# Designing a minibinder against Crocinitomix adenylyl-sulfate kinase

Target, adenylyl-sulfate kinase from Crocinitomix (possibly a single domain): MNSIEAKVFWFTGLSGAGKTTIATNIGSTFKENYNYTFNLLDGDILRVGLCGDLGFSVEDRKENIRRVAEVAKLFLNRNISSLCTFISPTNEIRDLAKAIIGEKNFVEIYINTPLTICENRDTKGLYKKVRAGEIKNFTGIDAVYESPISPDYILNCYDNTVQDSLDEINSFIALKLKLPVNGDQ

Starting binder: SPFKGATPVEEEWLLTFMDIYLFYRRTYPNDPRYSSRGSKEMILAIAKENNIDEANTLRALDIAEEEYRRE

The predicted pose of the binder on its target:
């Protein structure tokens, strides 16, 4: 009897795009439906010394991603899948994470929520501060966000209900883990 | 098992925490961010987010620190 092969699901997108909300719901759904547990590595939680989204150099943001990728790799080595929710704004930073984790086990998920929607949501109050001039080098406004070149999945939240988006991504992840997809009964 | 009440799944997490602790202490021995305190703080944050028992996590980290010091 073979165990499920672990993967690292790397979510990229703007602040306020829905990465953490989606990942948290995936975790709950998979626990309920499959008794399957993910390691959640969220950017806001992993503030050991640095926050990659606010006031830090490019070098500091890159180092934060390198550290997270090493953590995710160590979980992967014990066959524990991770959900990683980081803006990770450039292809260089995401390529670094992929190189550390290993391309075979790295699943890049682009949460394609447009800036206007993210700013209207303003879930952390950060966009208000950026527009007031209190925060500089904010990704998507005065710092670049590079869309992934070849993501494994693109989630377009603006066209669908929240539940439709969750159903779609849950099916994708279940297929990647070779778990039964809803409705196959 | 040194971990009270841990399921087999929880035990894999606690062993992974030991792996993480030893990896950072060994790889960056002179970096204060990866000191005993810094590495512990990071791992406790992961444990809290993922509902892993704090007492068992601290026990895992104590075991890993003992192993590190013997080297």
């Amino acid at each position: 009897m073979n165990s499920i092969e672990a993967k690292v699901f790397w979510f990229t997108g703007l602040s306020g795009a829905g990465k953490t909300t989606i990942a948290t719901n995936i975790g709950s759904t998979f626990k309920e439906n499959y008794n399957y547990t993910f390691n959640l590595l969220d950017g806001d939680i992993l503030r050991v010394g640095l926050c990659g989204d606010l006031g830090f150099s490019v070098e500091d943001r890159k180092e934060n991603i390198r550290r997270v990728a090493e953590v995710a790799k160590l979980f992967l080595n014990r066959n524990i899948s991770s959900l990683c929710t980081f803006i990770s704004p450039t292809n260089e930073i995401r390529d670094l994470a992929k190189a550390i984790i290993g391309e075979k086990n790295f699943v890049e998920i682009y949460i394609n929520t447009p800036l206007t929607i993210c700013e209207n949501r303003d879930t952390k109050g950060l966009y208000k501060k950026v527009r007031a001039g209190e925060i500089k080098n904010f990704t998507g406004i005065d710092a670049v966000y590079e869309s992934p070149i070849s993501p494994d999945y693109i989630l377009n939240c603006y066209d669908n209900t929240v539940q439709d988006s969750l159903d779609e991504i849950n099916s994708f992840i279940a297929l990647k883990l070779k778990l039964p997809v809803n409705g196959d009964q | 098992s040194p971990f009270k009440g841990a399921t087999p799944v929880e035990e894999e997490w606690l062993l992974t925490f030991m792996d993480i602790y030893l990896f950072y202490r060994r790889t960056y021995p002179n970096d204060p961010r990866y000191s005993s305190r810094g590495s512990k703080e990071m791992i406790l944050a992961i444990a809290k987010e993922n509902n892993i028992d704090e007492a068992n996590t601290l026990r895992a980290l104590d075991i890993a620190e003992e192993e590190y010091r013997r080297e």

All structures and binding outcomes here were predicted computationally, and none was measured in an experiment.

## 1. p.Tyr34Phe

The binder's loop residue Tyr34 hydrogen-bonded to target Glu63 and Arg67 and packed against the latter. Its replacement probably impaired predicted binding severely, so the starting design remained the template for further edits. Phenylalanine kept the packing but lost the hydrogen bonds, suggesting that this charged patch needed the hydroxyl.

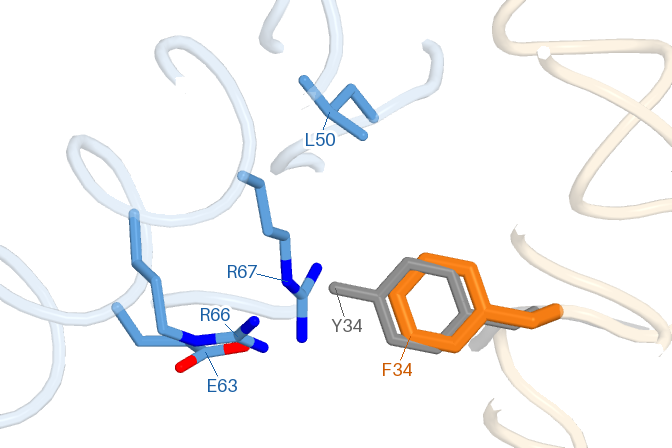
p.Tyr34Phe near target Glu63, Arg66 and Arg67, with the old side chain gray, the new one orange and target residues blue. Dashes in these pictures mark polar contacts in a single prediction; some don't hold up in repeat predictions, and the text doesn't count them.

## 2. p.Leu58Lys

Leu58, in the binder's third helix, had no steady contact with the target. The edit seemed to enhance predicted affinity, and this mutant became the template. Lys58 made no steady contact either, and binder Tyr34 lost its bond to target Glu63, so the contacts did not explain the gain.

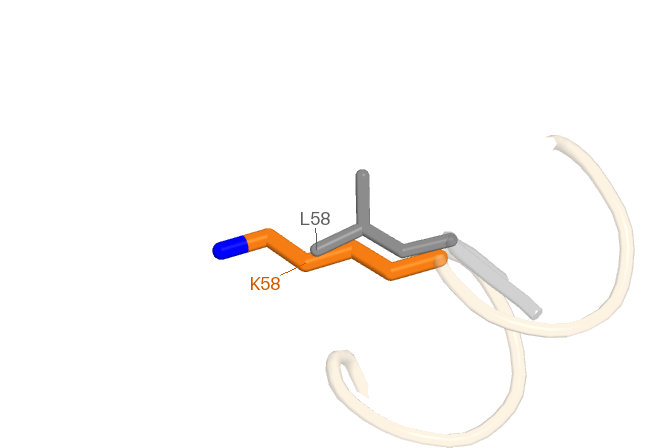
p.Leu58Lys, with no target residue close enough to draw.

## 3. p.Leu15Glu + p.Tyr24Phe

In the binder's first helix, Leu15 rested on target Arg78, while Tyr24 packed against target Arg67 and Val71 and hydrogen-bonded to the Arg67 backbone. Per the model, the pair probably enhanced recognition of the target, and both edits entered the template.

Glu15 added a salt bridge to its packing on Arg78. Phe24 kept its packing without the hydrogen bond. Charge pairing may have helped, but neither edit was tested alone.

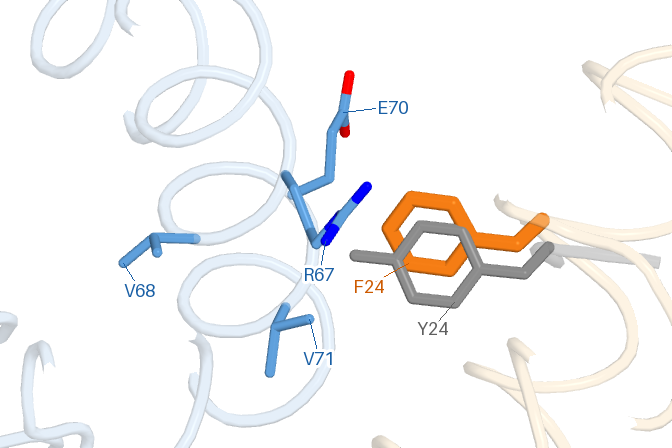
p.Tyr24Phe near target Arg67, Glu70 and Val71.

## 4. p.Thr16Ile + p.Asp19Asn + p.Tyr28Arg

Binder Thr16 lay against target Phe75, Asp19 formed a salt bridge with target Arg78, and the loop residue Tyr28 grazed target Arg66. The predicted affinity marked a steep decline from the template, and the edits were dropped.

Ile16 touched both Phe75 and Arg78, but neutral Asn19 scarcely reached Arg78. Arg28 paired with target Glu63 while crowding the like-charged Arg66. The lost bridge and the repulsion were both plausible causes.

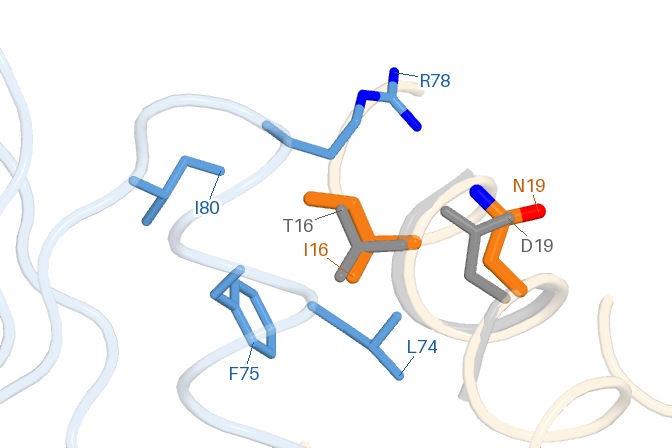
p.Thr16Ile + p.Asp19Asn near target Leu74, Phe75 and Arg78.

## 5. p.Phe17Tyr + p.Arg33Lys

Phe17, in the binder's first helix, packed against target Phe75, and the loop residue Arg33 sat near the like-charged target Arg67. As a result of these edits, predicted affinity was lost, and the template stood. Tyr17 kept the packing and Lys33 the charge proximity, leaving no clear explanation in the contacts.

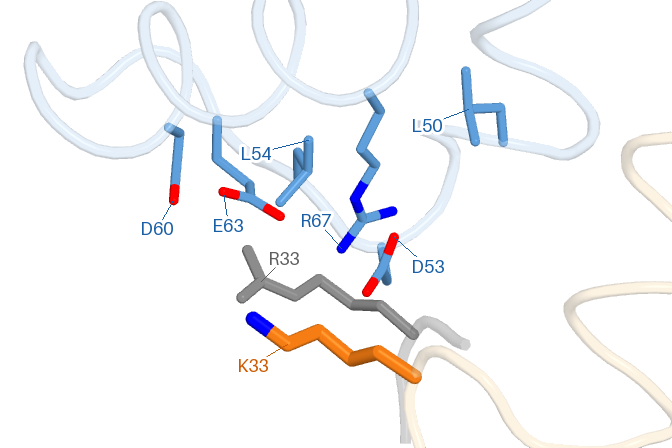
p.Arg33Lys near target Asp53, Glu63 and Arg67.

## 6. p.Asn50His

Asn50, in the binder's second helix, nestled against target strand residues Asn39 and Leu40, hydrogen-bonding to Asn39 and the Leu40 backbone. Under this edit, predicted affinity went down sharply, and asparagine stayed.

His50 retained the packing and the backbone bond but not the bond to Asn39, and binder Glu49 slipped off Leu40. The compact amide probably fitted this strand better than a ring could.

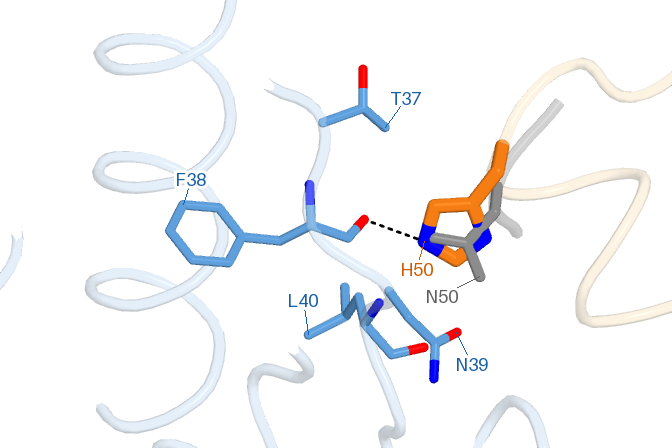
p.Asn50His near target Phe38, Asn39 and Leu40.

## 7. p.Phe23Ile + p.Arg33Gln

Phe23, in the binder's first helix, covered target Glu70 and Leu74, while binder Arg33 lay near target Arg67. The pair probably impaired modelled binding severely and was discarded. No reliable pose emerged. Branched isoleucine may have been a poor substitute for a flat ring, though Gln33 could also have been responsible.

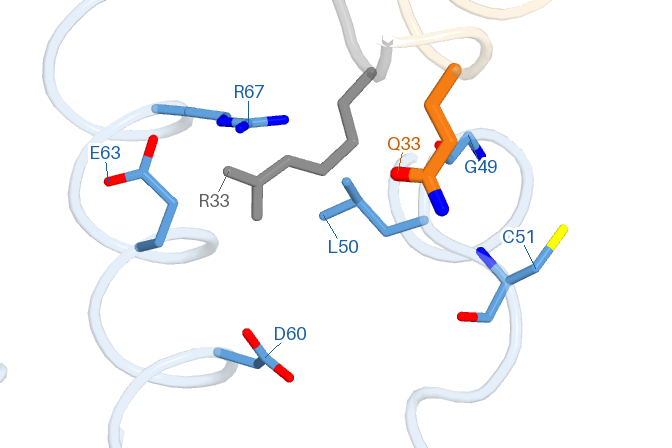
p.Arg33Gln near target Leu50, Glu63 and Arg67.

## 8. p.Asp19Glu + p.Arg33Ala + p.Ile46Tyr

Binder Asp19 paired with target Arg78, Arg33 neighbored target Arg67, and Ile46, in the second helix, packed among target Leu41, Leu46 and Phe75. The combination seemed to diminish predicted affinity greatly and was not kept. The binder could not be placed with confidence. Tyrosine may have overfilled that hydrophobic site, but its effect was not isolated.

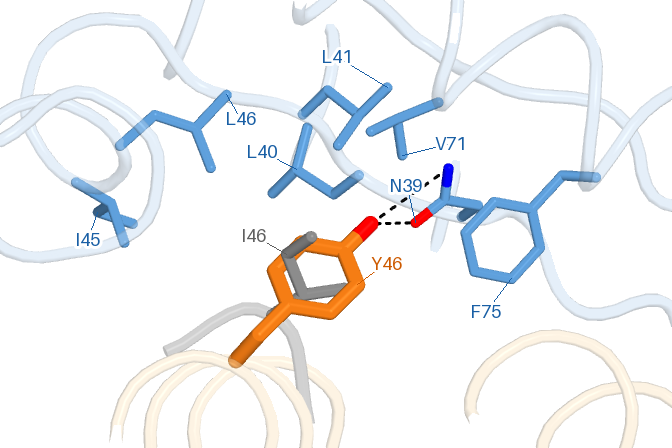
p.Ile46Tyr near target Leu41, Leu46 and Phe75.

## 9. p.Phe17Gln + p.Asn50Glu

Binder Phe17 touched target Phe75, and Asn50 bonded to target Asn39 and Leu40. Per the model, these edits probably impaired recognition badly, so the template was unchanged. The pose was uncertain. Either edit could have hurt, since glutamine removed an aromatic surface and glutamate lacked asparagine's hydrogen-bond donor.

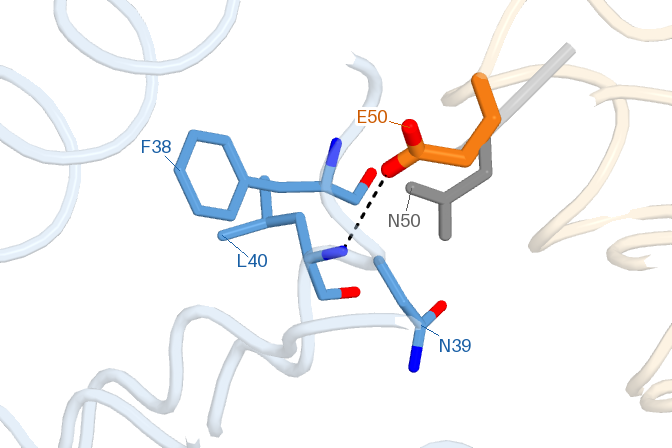
p.Asn50Glu near target Phe38, Asn39 and Leu40.

## 10. p.Thr16His + p.Asp19Arg + p.Tyr34Trp

Binder Thr16 met target Phe75, Asp19 bridged to target Arg78, and Tyr34 bonded to target Glu63 and Arg67. Predicted affinity showed a large decline from the template, and the mutant was set aside. With no trustworthy pose, charge reversal beside Arg78, added bulk and the missing tyrosine hydroxyl all remained possible causes.

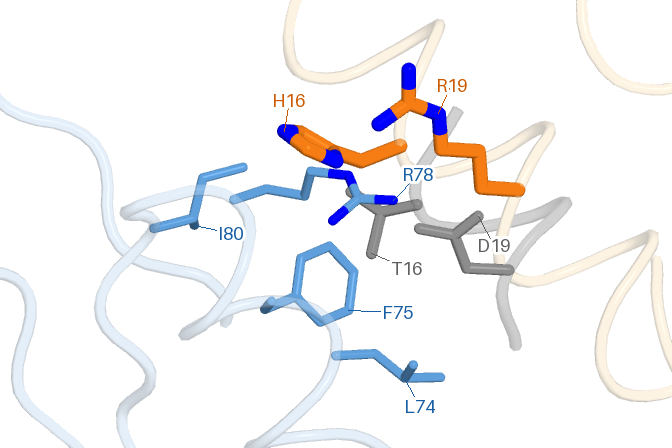
p.Thr16His + p.Asp19Arg near target Leu74, Phe75 and Arg78.

## 11. p.Trp13Leu + p.Ala45Trp

Trp13, in the binder's first helix, spanned target Phe38, Asn39, Phe75 and Ile80. Ala45, in the second, just brushed target Ile45. As a result of the pair, much predicted affinity was lost, and neither edit was retained.

Leu13 reached only Phe75 and Ile80, while Trp45 packed against target Ile45 and Val48. Reduced coverage at binder position 13 or the new bulk at 45 may have been to blame.

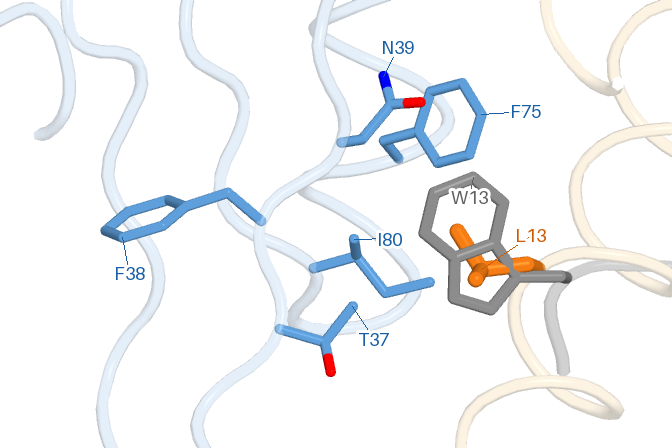
p.Trp13Leu near target Phe38, Asn39, Phe75 and Ile80.

## 12. p.Asn50Tyr

Binder Asn50 made both packing contacts and hydrogen bonds with target Asn39 and Leu40. Under this edit, computed affinity went down steeply, and the template stood. No dependable pose was found. Together with the histidine mutant, this suggested a site that needed a small amide and had little room for rings.

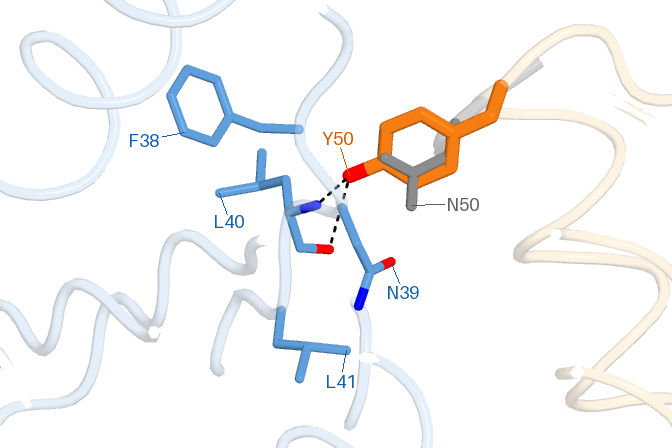
p.Asn50Tyr near target Asn39, Leu40 and Leu41.

## 13. p.Thr16Ser

Binder Thr16 rested against target Phe75. The edit probably impaired predicted binding severely, and threonine stayed.

Ser16 still touched Phe75, but contacts shifted elsewhere: binder Phe24 left target Arg67, and binder Met42 moved from target Leu46 to Leu50. Threonine's methyl group may have helped seat the helix, although the local contacts did not account for so large a loss.

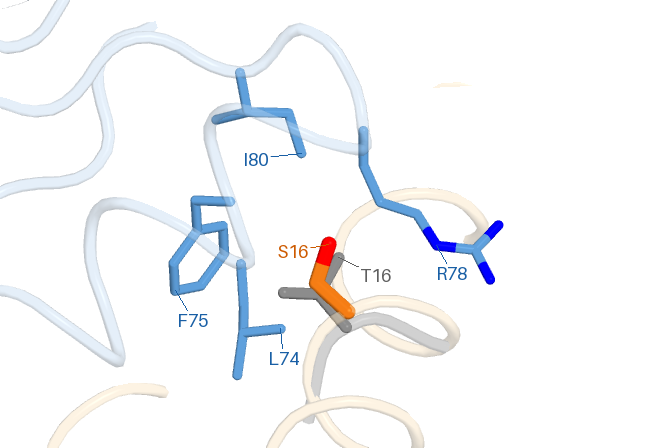
p.Thr16Ser near target Leu74, Phe75 and Arg78.

## 14. p.Phe23His

Binder Phe23 lay across target Glu70 and Leu74. The edit seemed to leave predicted affinity about intact, and the template kept phenylalanine.

His23 preserved the packing and hydrogen-bonded to Glu70, as binder Tyr28 now did too. A flat ring apparently sufficed, and the added bonds may merely have repaid the cost of taking polar groups out of water.

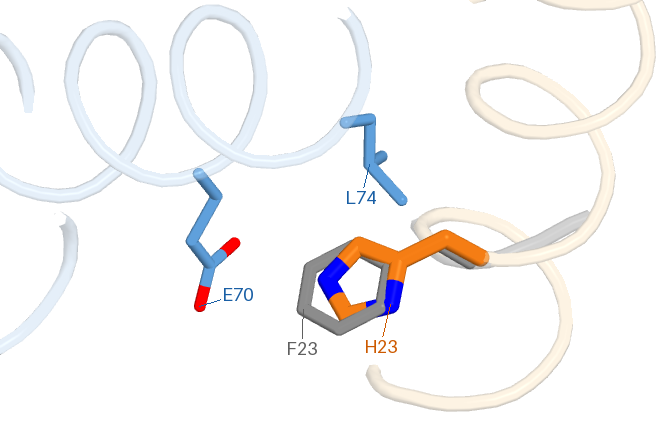
p.Phe23His near target Glu70 and Leu74.

## 15. p.Phe23Leu

The template's Phe23 contacted both target Glu70 and Leu74. Per the model, the edit probably impaired recognition greatly, and it was dropped. Leu23 held on to Leu74 but no longer reached Glu70. Since histidine was tolerated, ring shape likely mattered more than hydrophobicity.

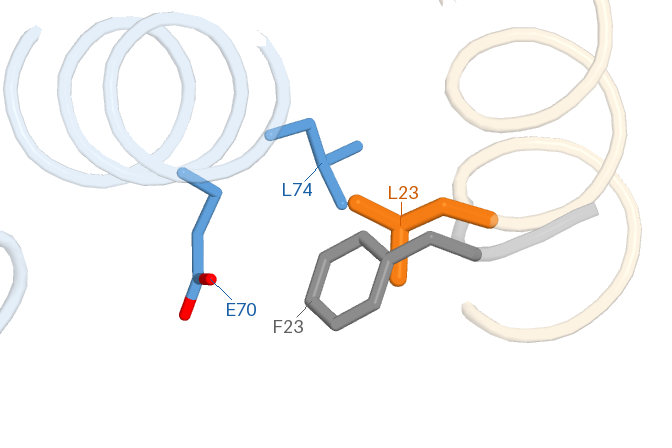
p.Phe23Leu near target Glu70 and Leu74.

## 16. p.Thr16Trp + p.Phe23Val + p.Ile46Phe

Binder Thr16 touched target Phe75, Phe23 covered target Glu70 and Leu74, and Ile46 sat among target Leu41, Leu46 and Phe75. Predicted affinity fell far below that of the template, which was retained.

The modelled placement was unreliable. Losing the ring at binder position 23 could have been enough, as the leucine mutant suggested, and the larger residues at 16 and 46 may have competed for space around Phe75.

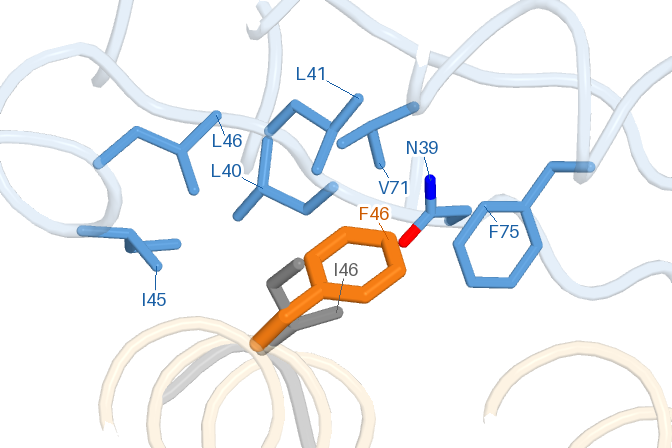
p.Ile46Phe laid onto the template's pose, near target Leu41, Leu46 and Phe75.

## 17. p.Trp13Phe + p.Gly38Glu + p.Glu49Leu

Binder Trp13 packed against target Phe38, Asn39, Phe75 and Ile80. In the binder's second helix, Gly38 had no steady target contact, and Glu49 touched target Leu40 and Ile45. As a result of these edits, predicted affinity was gained, and all were carried forward.

Phe13 traded Phe38 for target Thr37 and kept its other partners. Glu38 stayed clear of the target. Leu49 spread across target Leu40, Leu41, Asp42, Ile45 and Leu46. A nonpolar side chain plausibly suited this largely hydrophobic patch better than an acid, though no mutant separated the edits.

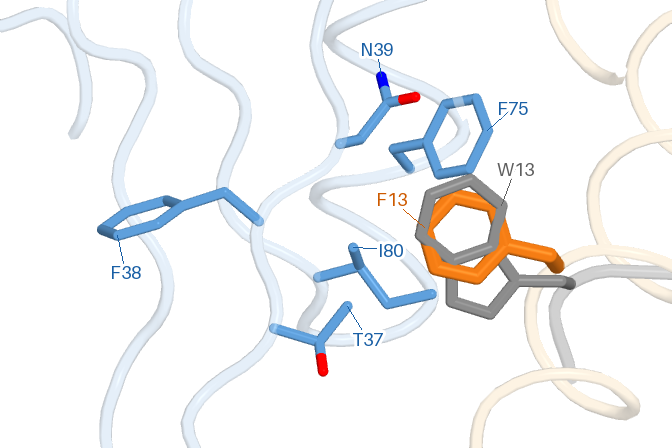
p.Trp13Phe near target Thr37, Asn39, Phe75 and Ile80.

## The best design

Mutant 17 was the best overall, with a confidently modelled interface and far better predicted binding than the start. It carried p.Trp13Phe + p.Leu15Glu + p.Tyr24Phe + p.Gly38Glu + p.Glu49Leu + p.Leu58Lys.

Final binder: SPFKGATPVEEEFLETFMDIYLFFRRTYPNDPRYSSRESKEMILAIAKLNNIDEANTKRALDIAEEEYRRE

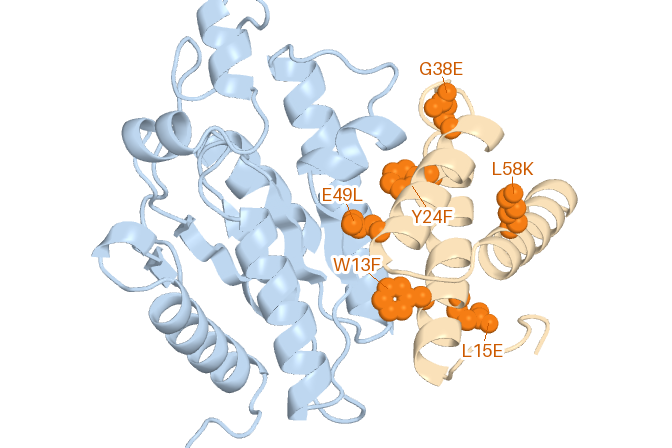
The final complex, with the target pale blue, the binder pale orange and side chains that differ from the start as orange spheres.

## What the target wants

The predictions favored a first helix laid over target Val71, Leu74 and Phe75, using binder Phe13, Thr16, Phe17, Ile20 and Phe24. Binder position 23 needed a flat ring, phenylalanine or histidine, across target Glu70 and Leu74. Acidic binder residues at 12, 15 and 19 flanked target Arg78, although Glu15 showed only packing in the final model. Binder Glu12 and Ile20 were never varied.

In the second helix, the predictions favored aliphatic Ile46 and Leu49 near target Leu41, and the small amide of Asn50 against target Asn39 and Leu40. In the binder's loop, they favored Tyr34, with its hydroxyl available to the charged patch of target Glu63, Arg66 and Arg67.

The clearest changes to avoid, each predicted to be very costly alone, were serine at binder position 16, leucine at 23, phenylalanine at 34, and histidine or tyrosine at 50. Replacing binder Phe17, Asp19 or Arg33, or putting an aromatic at 46, was also disfavored, but only in combinations, so those warnings were less certain.